# Fitting a nanobody to a charged sheet on a TRAM domain

How does a protein grip a surface where greasy side chains sit among charged ones? Covering a methionine or an isoleucine frees water, but covering a lysine or a glutamate is costly unless it finds a polar partner. That is the problem posed by the strands and loops of our target, the TRAM domain of tRNA-2-methylthio-N(6)-dimethylallyladenosine synthase from Helicobacter pylori.

The target sequence: KLEVGKTHVVLVENRREMDNQIVGFEGRSDTGKFIEVTCKEKRNPGELVKVEIISHSKGRLIAAIKG

The starting binder, a nanobody of 126 residues: QVQLVETGGGLVQPGGSLRLSCTASGFNFSVSILRWVRQAPGKGLEWLSGINYDGDITTYADSVKGRFTISRDNAKNTLYLQMNSLQPDDTAVYFCAASEPPFGYRLSNLGDVDYWGQGTQVTVSS

Folding the sequences together gives this model.
Amino acid sequence: KLEVGKTHVVLVENRREMDNQIVGFEGRSDTGKFIEVTCKEKRNPGELVKVEIISHSKGRLIAAIKG
Amino acid sequence: QVQLVETGGGLVQPGGSLRLSCTASGFNFSVSILRWVRQAPGKGLEWLSGINYDGDITTYADSVKGRFTISRDNAKNTLYLQMNSLQPDDTAVYFCAASEPPFGYRLSNLGDVDYWGQGTQVTVSS
């Protein structure tokens, strides 16, 4: 959608792991949208993380940690 | 439009080496996981190797571990497979495959592949 480039604050809900290693997390934005975030940092459920939307896929917004 | 284009296949003698490349466009390569998969004549698909979005997680099937090396260059949107010590049983069409987030849980599982290349033929014969 037209969200690419926008900044959101994401409430971390679940970590994402690949072969038992951290590859990111998922959560909800301050506007209620589901966001998949790719990152190496371990983030715990309940944390707030600032992210930038970089694409859409499979009905979800995809983001990277902002700065 | 998504494209994955494999190059570098060909005919090689047993014991030889080849380096495959897969050049990608039309999706966000730098957040995608990538895989190499092959299909030998008359056989099903065989997952060979996978790599996460920045290259720090790599996995290999037992059949190629120690002989094949997966790598990626996100600046060039290119995935590589270095194949050493090739044997006749390595003869196959080799495909690159890409998955955008959200991913499945295992690089060896192909259920979350979004995009496939057309494949490049590798033939190992004396």

Every structure here is predicted, and every binding outcome is inferred from those structures, never measured. Numbering is sequential along each chain and follows no antibody scheme. Each variant is compared with the parent sequence, the best design so far.

## Y to M at position 105

The binder's Y105, in the CDR3 loop, makes a backbone-to-backbone hydrogen bond with target D19. How would predicted binding shift with methionine here?

It would probably not shift, and the parent sequence stays. M105 keeps the bond, which needs no particular side chain, and that may explain the tie.

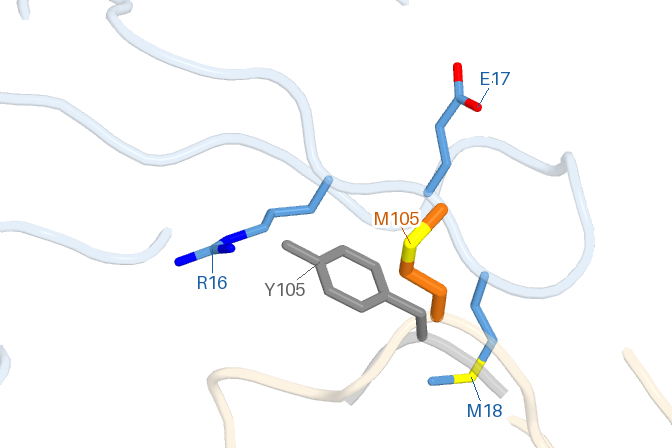
Y to M at position 105 beside target R16, E17 and M18, with the old side chain gray, the new one orange and target residues blue. The close-ups each come from a single predicted structure, whose polar contacts are dashed; some don't hold up in repeat predictions, and the text doesn't count them.

## Y to G at position 53

In CDR2, the binder's Y53 lies against target V23 and T38 and hydrogen-bonds to the backbone of V23 and C39. Does glycine strengthen the modelled binding?

No, predicted binding gets weaker, so tyrosine stays. The variant cannot be placed reliably on the target. Losing the side chain presumably leaves a gap, and glycine may also loosen the loop.

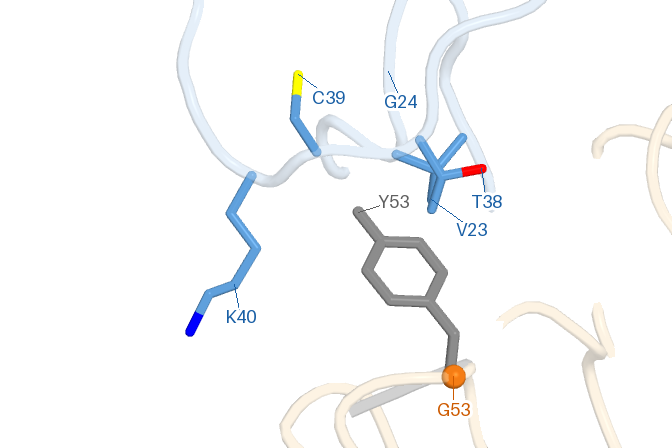
Y to G at position 53, with target V23, T38 and C39.

## V to M at position 31 and T to K at position 59

The binder's V31, in CDR1, grazes target T38, I54 and I62, while its T59, in CDR2, just reaches D19. True or false: this variant is predicted to bind less tightly than the parent sequence.

True, and both mutations are dropped. No dependable binding geometry emerges. A longer side chain at 31 might crowd the sheet, but the lysine could equally be responsible.

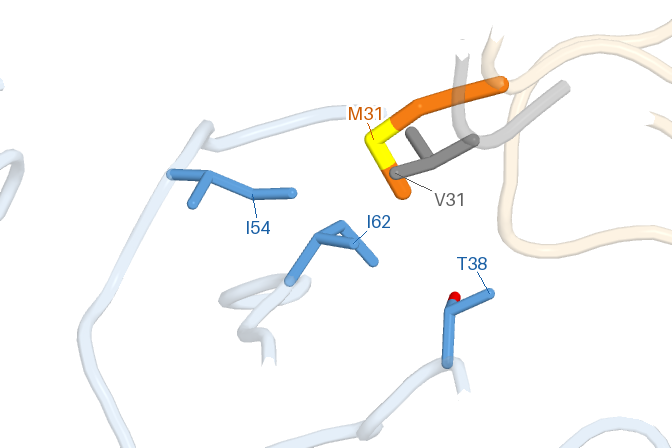
V to M at position 31, with target T38, I54 and I62.

## D to Y at position 114

The binder's D114, in CDR3, forms a salt bridge with target K58. Does tyrosine leave the expected binding better or worse?

Worse, so aspartate remains. The modelled complex becomes uncertain, plausibly because a bulky neutral ring cannot replace the attraction between a carboxylate and a lysine.

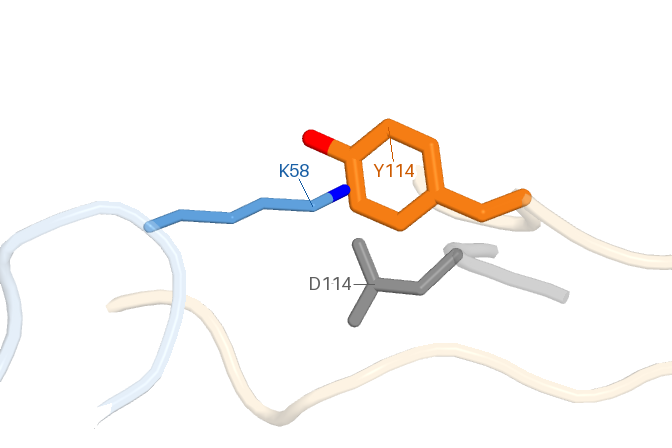
D to Y at position 114, with target K58.

## G to Y at position 104 and D to L at position 112

In the binder's CDR3, G104 brushes target E17 and M18, and D112 brushes target K58. Is this variant predicted to bind more tightly than the parent sequence?

No, computed binding is weaker, and neither mutation is kept. There is no trustworthy structure to inspect. The loop may need glycine's flexibility, or it may miss the negative charge near K58.

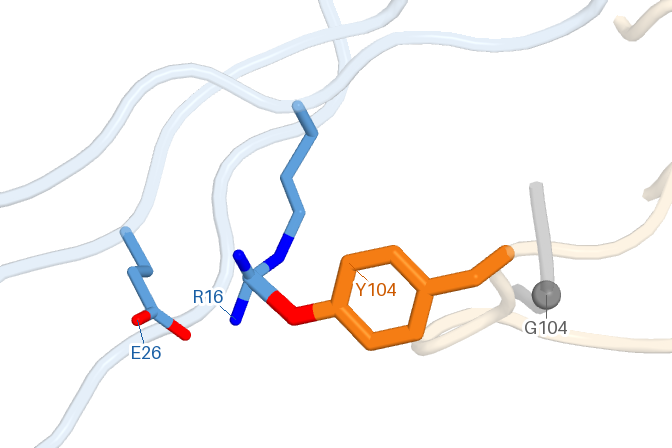
G to Y at position 104, with target R16 and E26.

## N to Q at position 52

The binder's N52, in CDR2, has no lasting contact with the target. With glutamine, does the modelled binder still hold on as well as before?

Yes, about as well, and the parent sequence stands. Q52 reaches lightly toward target M18, V23 and K40. Elsewhere, binder I33, P101 and F103 settle against target M18, T38 and V23 respectively, yet these added contacts bring no clear benefit.

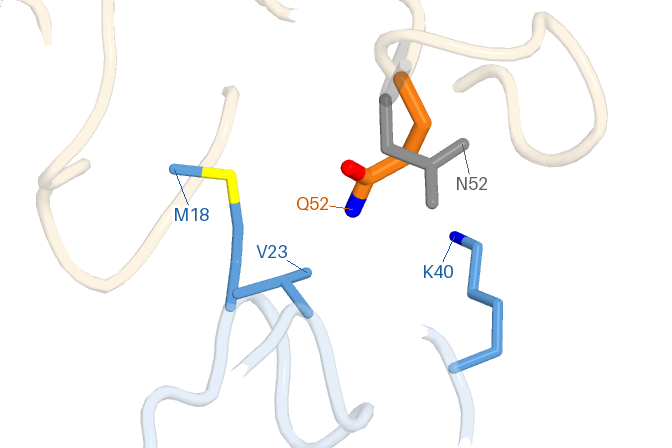
N to Q at position 52, with target M18, V23 and K40.

## Y to W at position 53 and R to K at position 106

The binder's Y53 covers target V23 and T38 and bonds to the target backbone, while its R106, in CDR3, skims M18 and D19. How would these mutations shift predicted binding?

Probably very little, so neither is carried forward. W53 loses the hydrogen bonds but spreads over target V23, T38, C39 and K40, and K106 behaves much like the arginine. Set beside the glycine result, this suggests that broad aromatic coverage can stand in for tyrosine's bonds.

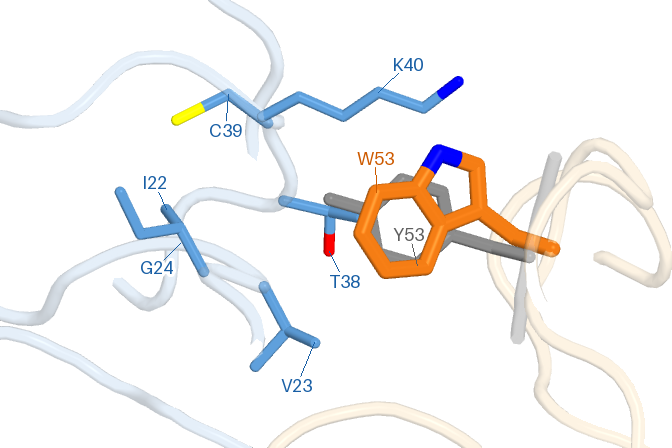
Y to W at position 53, with target V23, T38, C39 and K40.

## I to R at position 57 and R to N at position 106

The binder's I57, in CDR2, rests against target Q21, and its R106 lies at the fringe of M18 and D19. Does this pair of mutations strengthen computed binding?

No, it is predicted to weaken, and the parent sequence stays. The binder's placement becomes doubtful. Arginine may be too long and polar for the isoleucine's place, although the mutation at 106 cannot be ruled out.

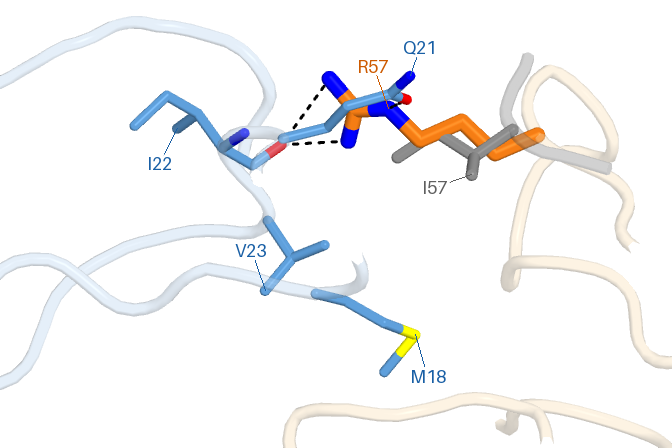
I to R at position 57, with target M18, Q21 and V23.

## T to H at position 59 and D to I at position 114

The binder's T59 has only a glancing contact with target D19, whereas its D114 pairs with K58. True or false: this variant is expected to bind less tightly.

True, and it is set aside. The prediction settles on no reliable complex. Losing the acid at 114 is a tempting explanation, since tyrosine there also fares worse, but position 59 has changed in an earlier losing variant too.

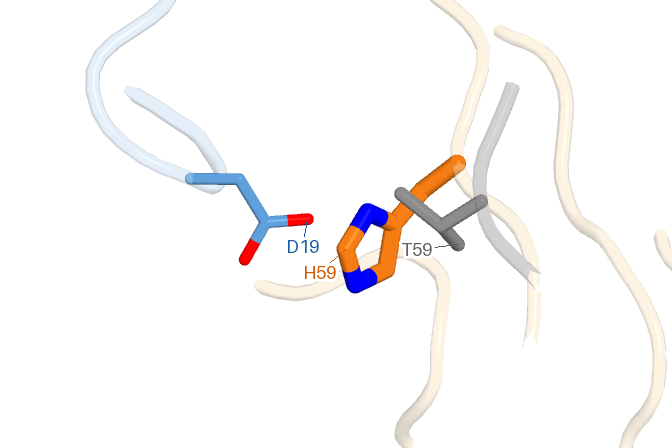
T to H at position 59, with target D19.

## N to T at position 28 and P to R at position 101

The binder's N28, in CDR1, grazes target I54 and S55, and its P101, in CDR3, sits against I62. Tell me, is predicted binding better or worse after these mutations?

Better, and this variant becomes the parent sequence. T28 rests on target S55. R101 forms a salt bridge with target E36 and lies along R60, despite the nearby positive charges of R16 and R60.

The whole binder also shifts. Its V31 meets target I62, its I57 meets M18, and the backbone bond from its E100 moves from K58 to R60, while its Y53 loses the bond to C39. The new salt bridge may drive the gain, but neither mutation is tested alone.

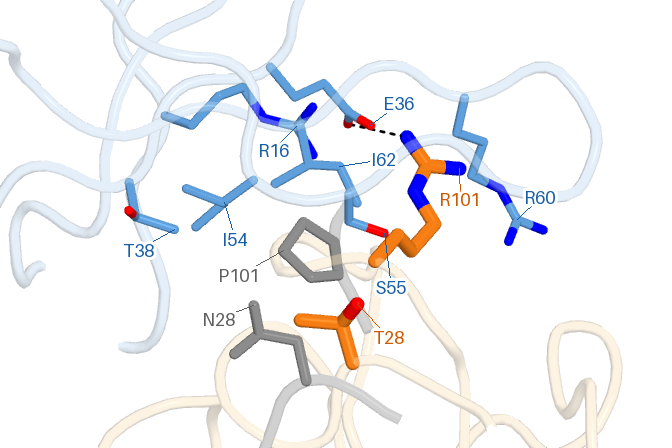
P to R at position 101 and N to T at position 28, with target R16, E36, S55, R60 and I62.

## D to N at position 54

The binder's D54, in CDR2, forms a salt bridge with target K40. Does the asparagine variant bind more tightly in the model?

No, predicted binding is weaker, and aspartate stays. N54 keeps only a faint contact with K40. Because the two side chains are almost the same size, the loss points to charge as the useful property.

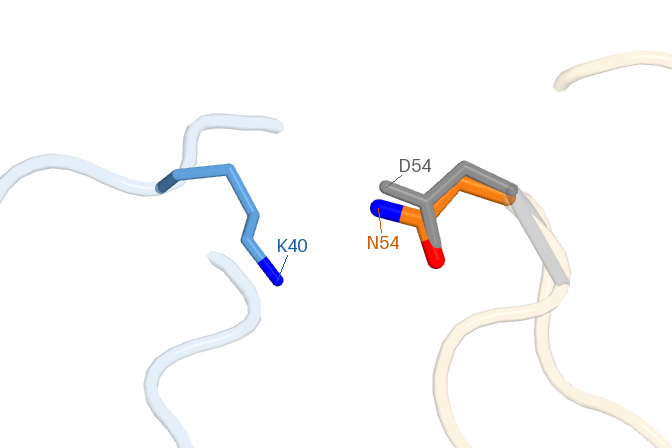
D to N at position 54, with target K40.

## N to D at position 109 and D to E at position 114

The binder's N109, in CDR3, makes no steady contact. In the shifted complex, its D114 leans on target K58 and pairs with R60. Is this variant expected to hold on as well as before?

Yes, and even better, so both mutations join the parent sequence. E114 forms salt bridges with both K58 and R60, while D109 still has no regular partner. Glutamate's extra reach is a plausible cause, though the added charge at 109 could help from a distance.

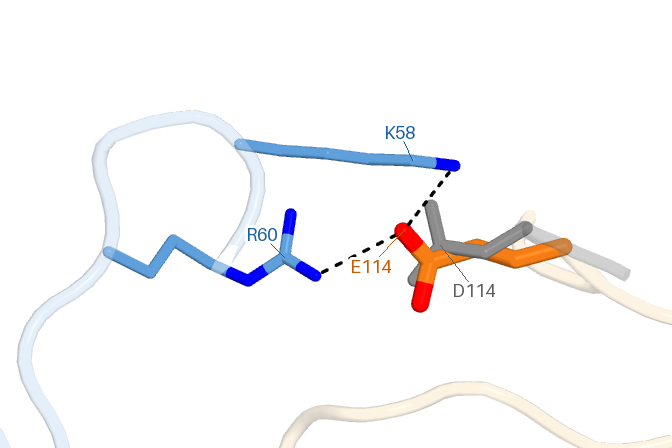
D to E at position 114, with target K58 and R60.

## I to H at position 57 and E to K at position 114

The binder's I57 now lies across target M18, D19 and Q21, and its E114 bridges K58 and R60. How would predicted binding shift with histidine and lysine in their places?

It would likely weaken a great deal, and both mutations are discarded. H57 gains a hydrogen bond to D19 but leaves M18. K114 loses the salt bridges and brings a positive charge close to K58, while binder E100 loses its bonds to target S55 and R60. Charge reversal is the likelier culprit, although histidine may contribute.

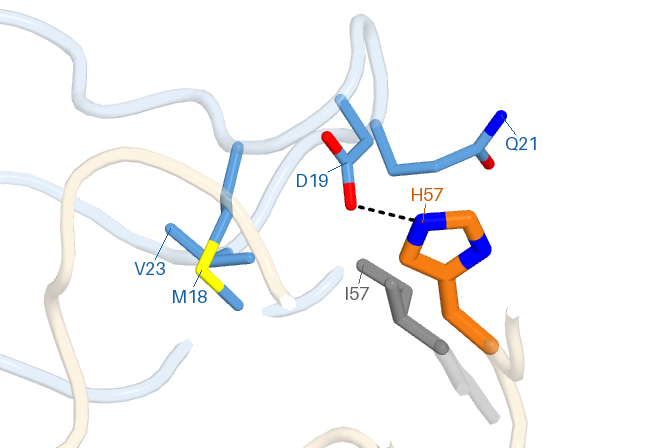
I to H at position 57, with target M18, D19 and Q21.

## I to G at position 33

The binder's I33, in CDR1, makes only slight contact with target M18. Does glycine strengthen the modelled binding?

Yes, binding is predicted to strengthen, and G33 enters the parent sequence. It has no steady target contact, binder E100 loses its bond to target S55, and binder E114 no longer leans on K58. The contacts do not explain this gain; perhaps removing bulk lets neighboring loops settle.

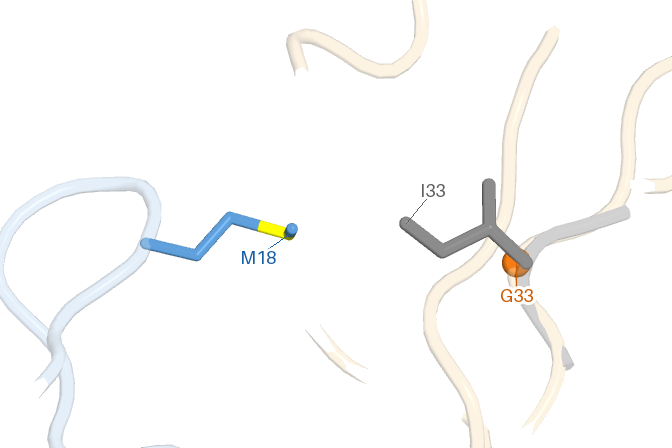
I to G at position 33, with target M18.

## E to Y at position 100

The binder's E100, in CDR3, hydrogen-bonds to target S57 and, through its own backbone, to R60. True or false: the tyrosine variant is predicted to bind less tightly.

True, so glutamate stays. Y100 rests against S57 but makes neither bond, and a new bond from binder T28 to the backbone of target I54 apparently fails to compensate. This polar edge seems to prefer hydrogen bonding to aromatic bulk.

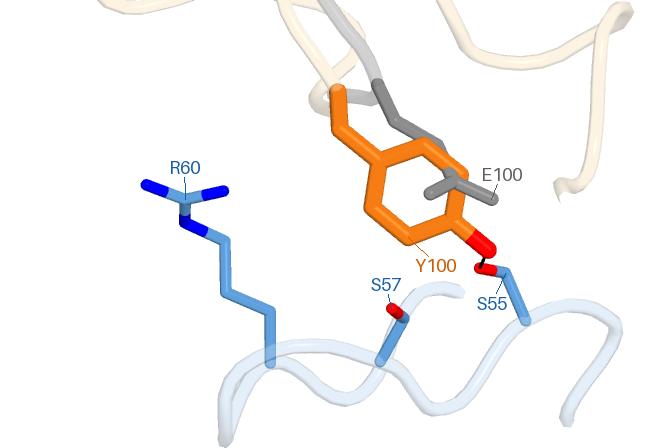
E to Y at position 100, with target S55, S57 and R60.

## R to P at position 101 and E to D at position 114

These mutations restore starting residues. The binder's R101 currently pairs with target E36 and lies along R60, and its E114 pairs with R60. Do the reversions leave computed binding better or worse?

Far worse, and the parent sequence is retained. No convincing arrangement of the complex remains. Proline cannot pair with E36, and aspartate has less reach toward R60, so either or both may account for the loss.

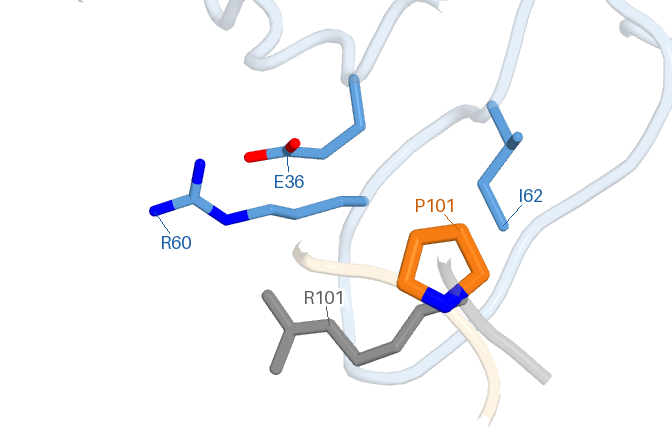
R to P at position 101, with target E36, R60 and I62.

## E to A at position 100

We return to the binder's E100 and its hydrogen bonds with target S57 and R60. Is the alanine variant expected to bind more tightly than the parent sequence?

No, predicted binding is weaker, and glutamate is kept. A100 only grazes target S57 and I62, although binder T28 again bonds to the backbone of I54. A small and a large replacement both fall short, which suggests that glutamate's polar, charged tip matters.

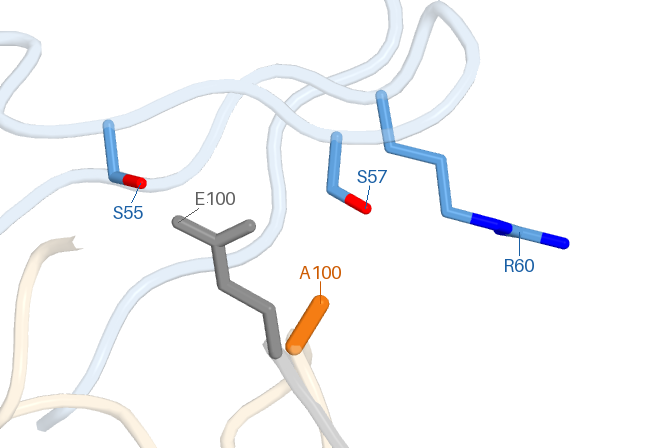
E to A at position 100, with target S55, S57 and R60.

## What this target wants from a binder

The best design overall carries N to T at position 28, I to G at position 33, P to R at position 101, N to D at position 109 and D to E at position 114. Its interface is modelled with confidence, and it is predicted to bind far better than the starting design.

Its sequence: QVQLVETGGGLVQPGGSLRLSCTASGFTFSVSGLRWVRQAPGKGLEWLSGINYDGDITTYADSVKGRFTISRDNAKNTLYLQMNSLQPDDTAVYFCAASERPFGYRLSDLGDVEYWGQGTQVTVSS

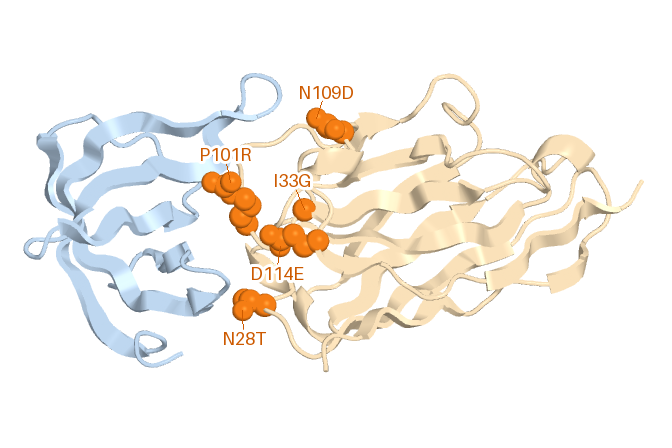
The whole final complex, with the target pale blue, the binder pale orange and side chains that differ from the start as orange spheres.

The predictions favor a binder that answers the target's charges locally. That means acids at binder positions 54 and 56 for target K40, glutamate at 114 for R60, and arginine at 101 for E36, with glutamate at 100 bonding to S57. The preference for R101, and for glutamate over aspartate at 114, rests on paired mutations, and position 56 is never varied.

They also favor covering the exposed sheet. A large aromatic at binder position 53 lies over target V23 and T38. The binder's I57, Y105 and L107 gather around M18, its V31 and P102 cover I62, and its F103 spans R16, V23, G24 and E36, though most of these roles are inferred from contacts alone. At 33, glycine is preferred to isoleucine for reasons that remain unclear.

The predictions argue against stripping the ring from 53, neutralizing the acids at 54, 100 or 114, and placing a positive charge beside target K58. Extra contact alone is no guarantee of a gain: the favored side chains suit the charge and polarity of the patch they face.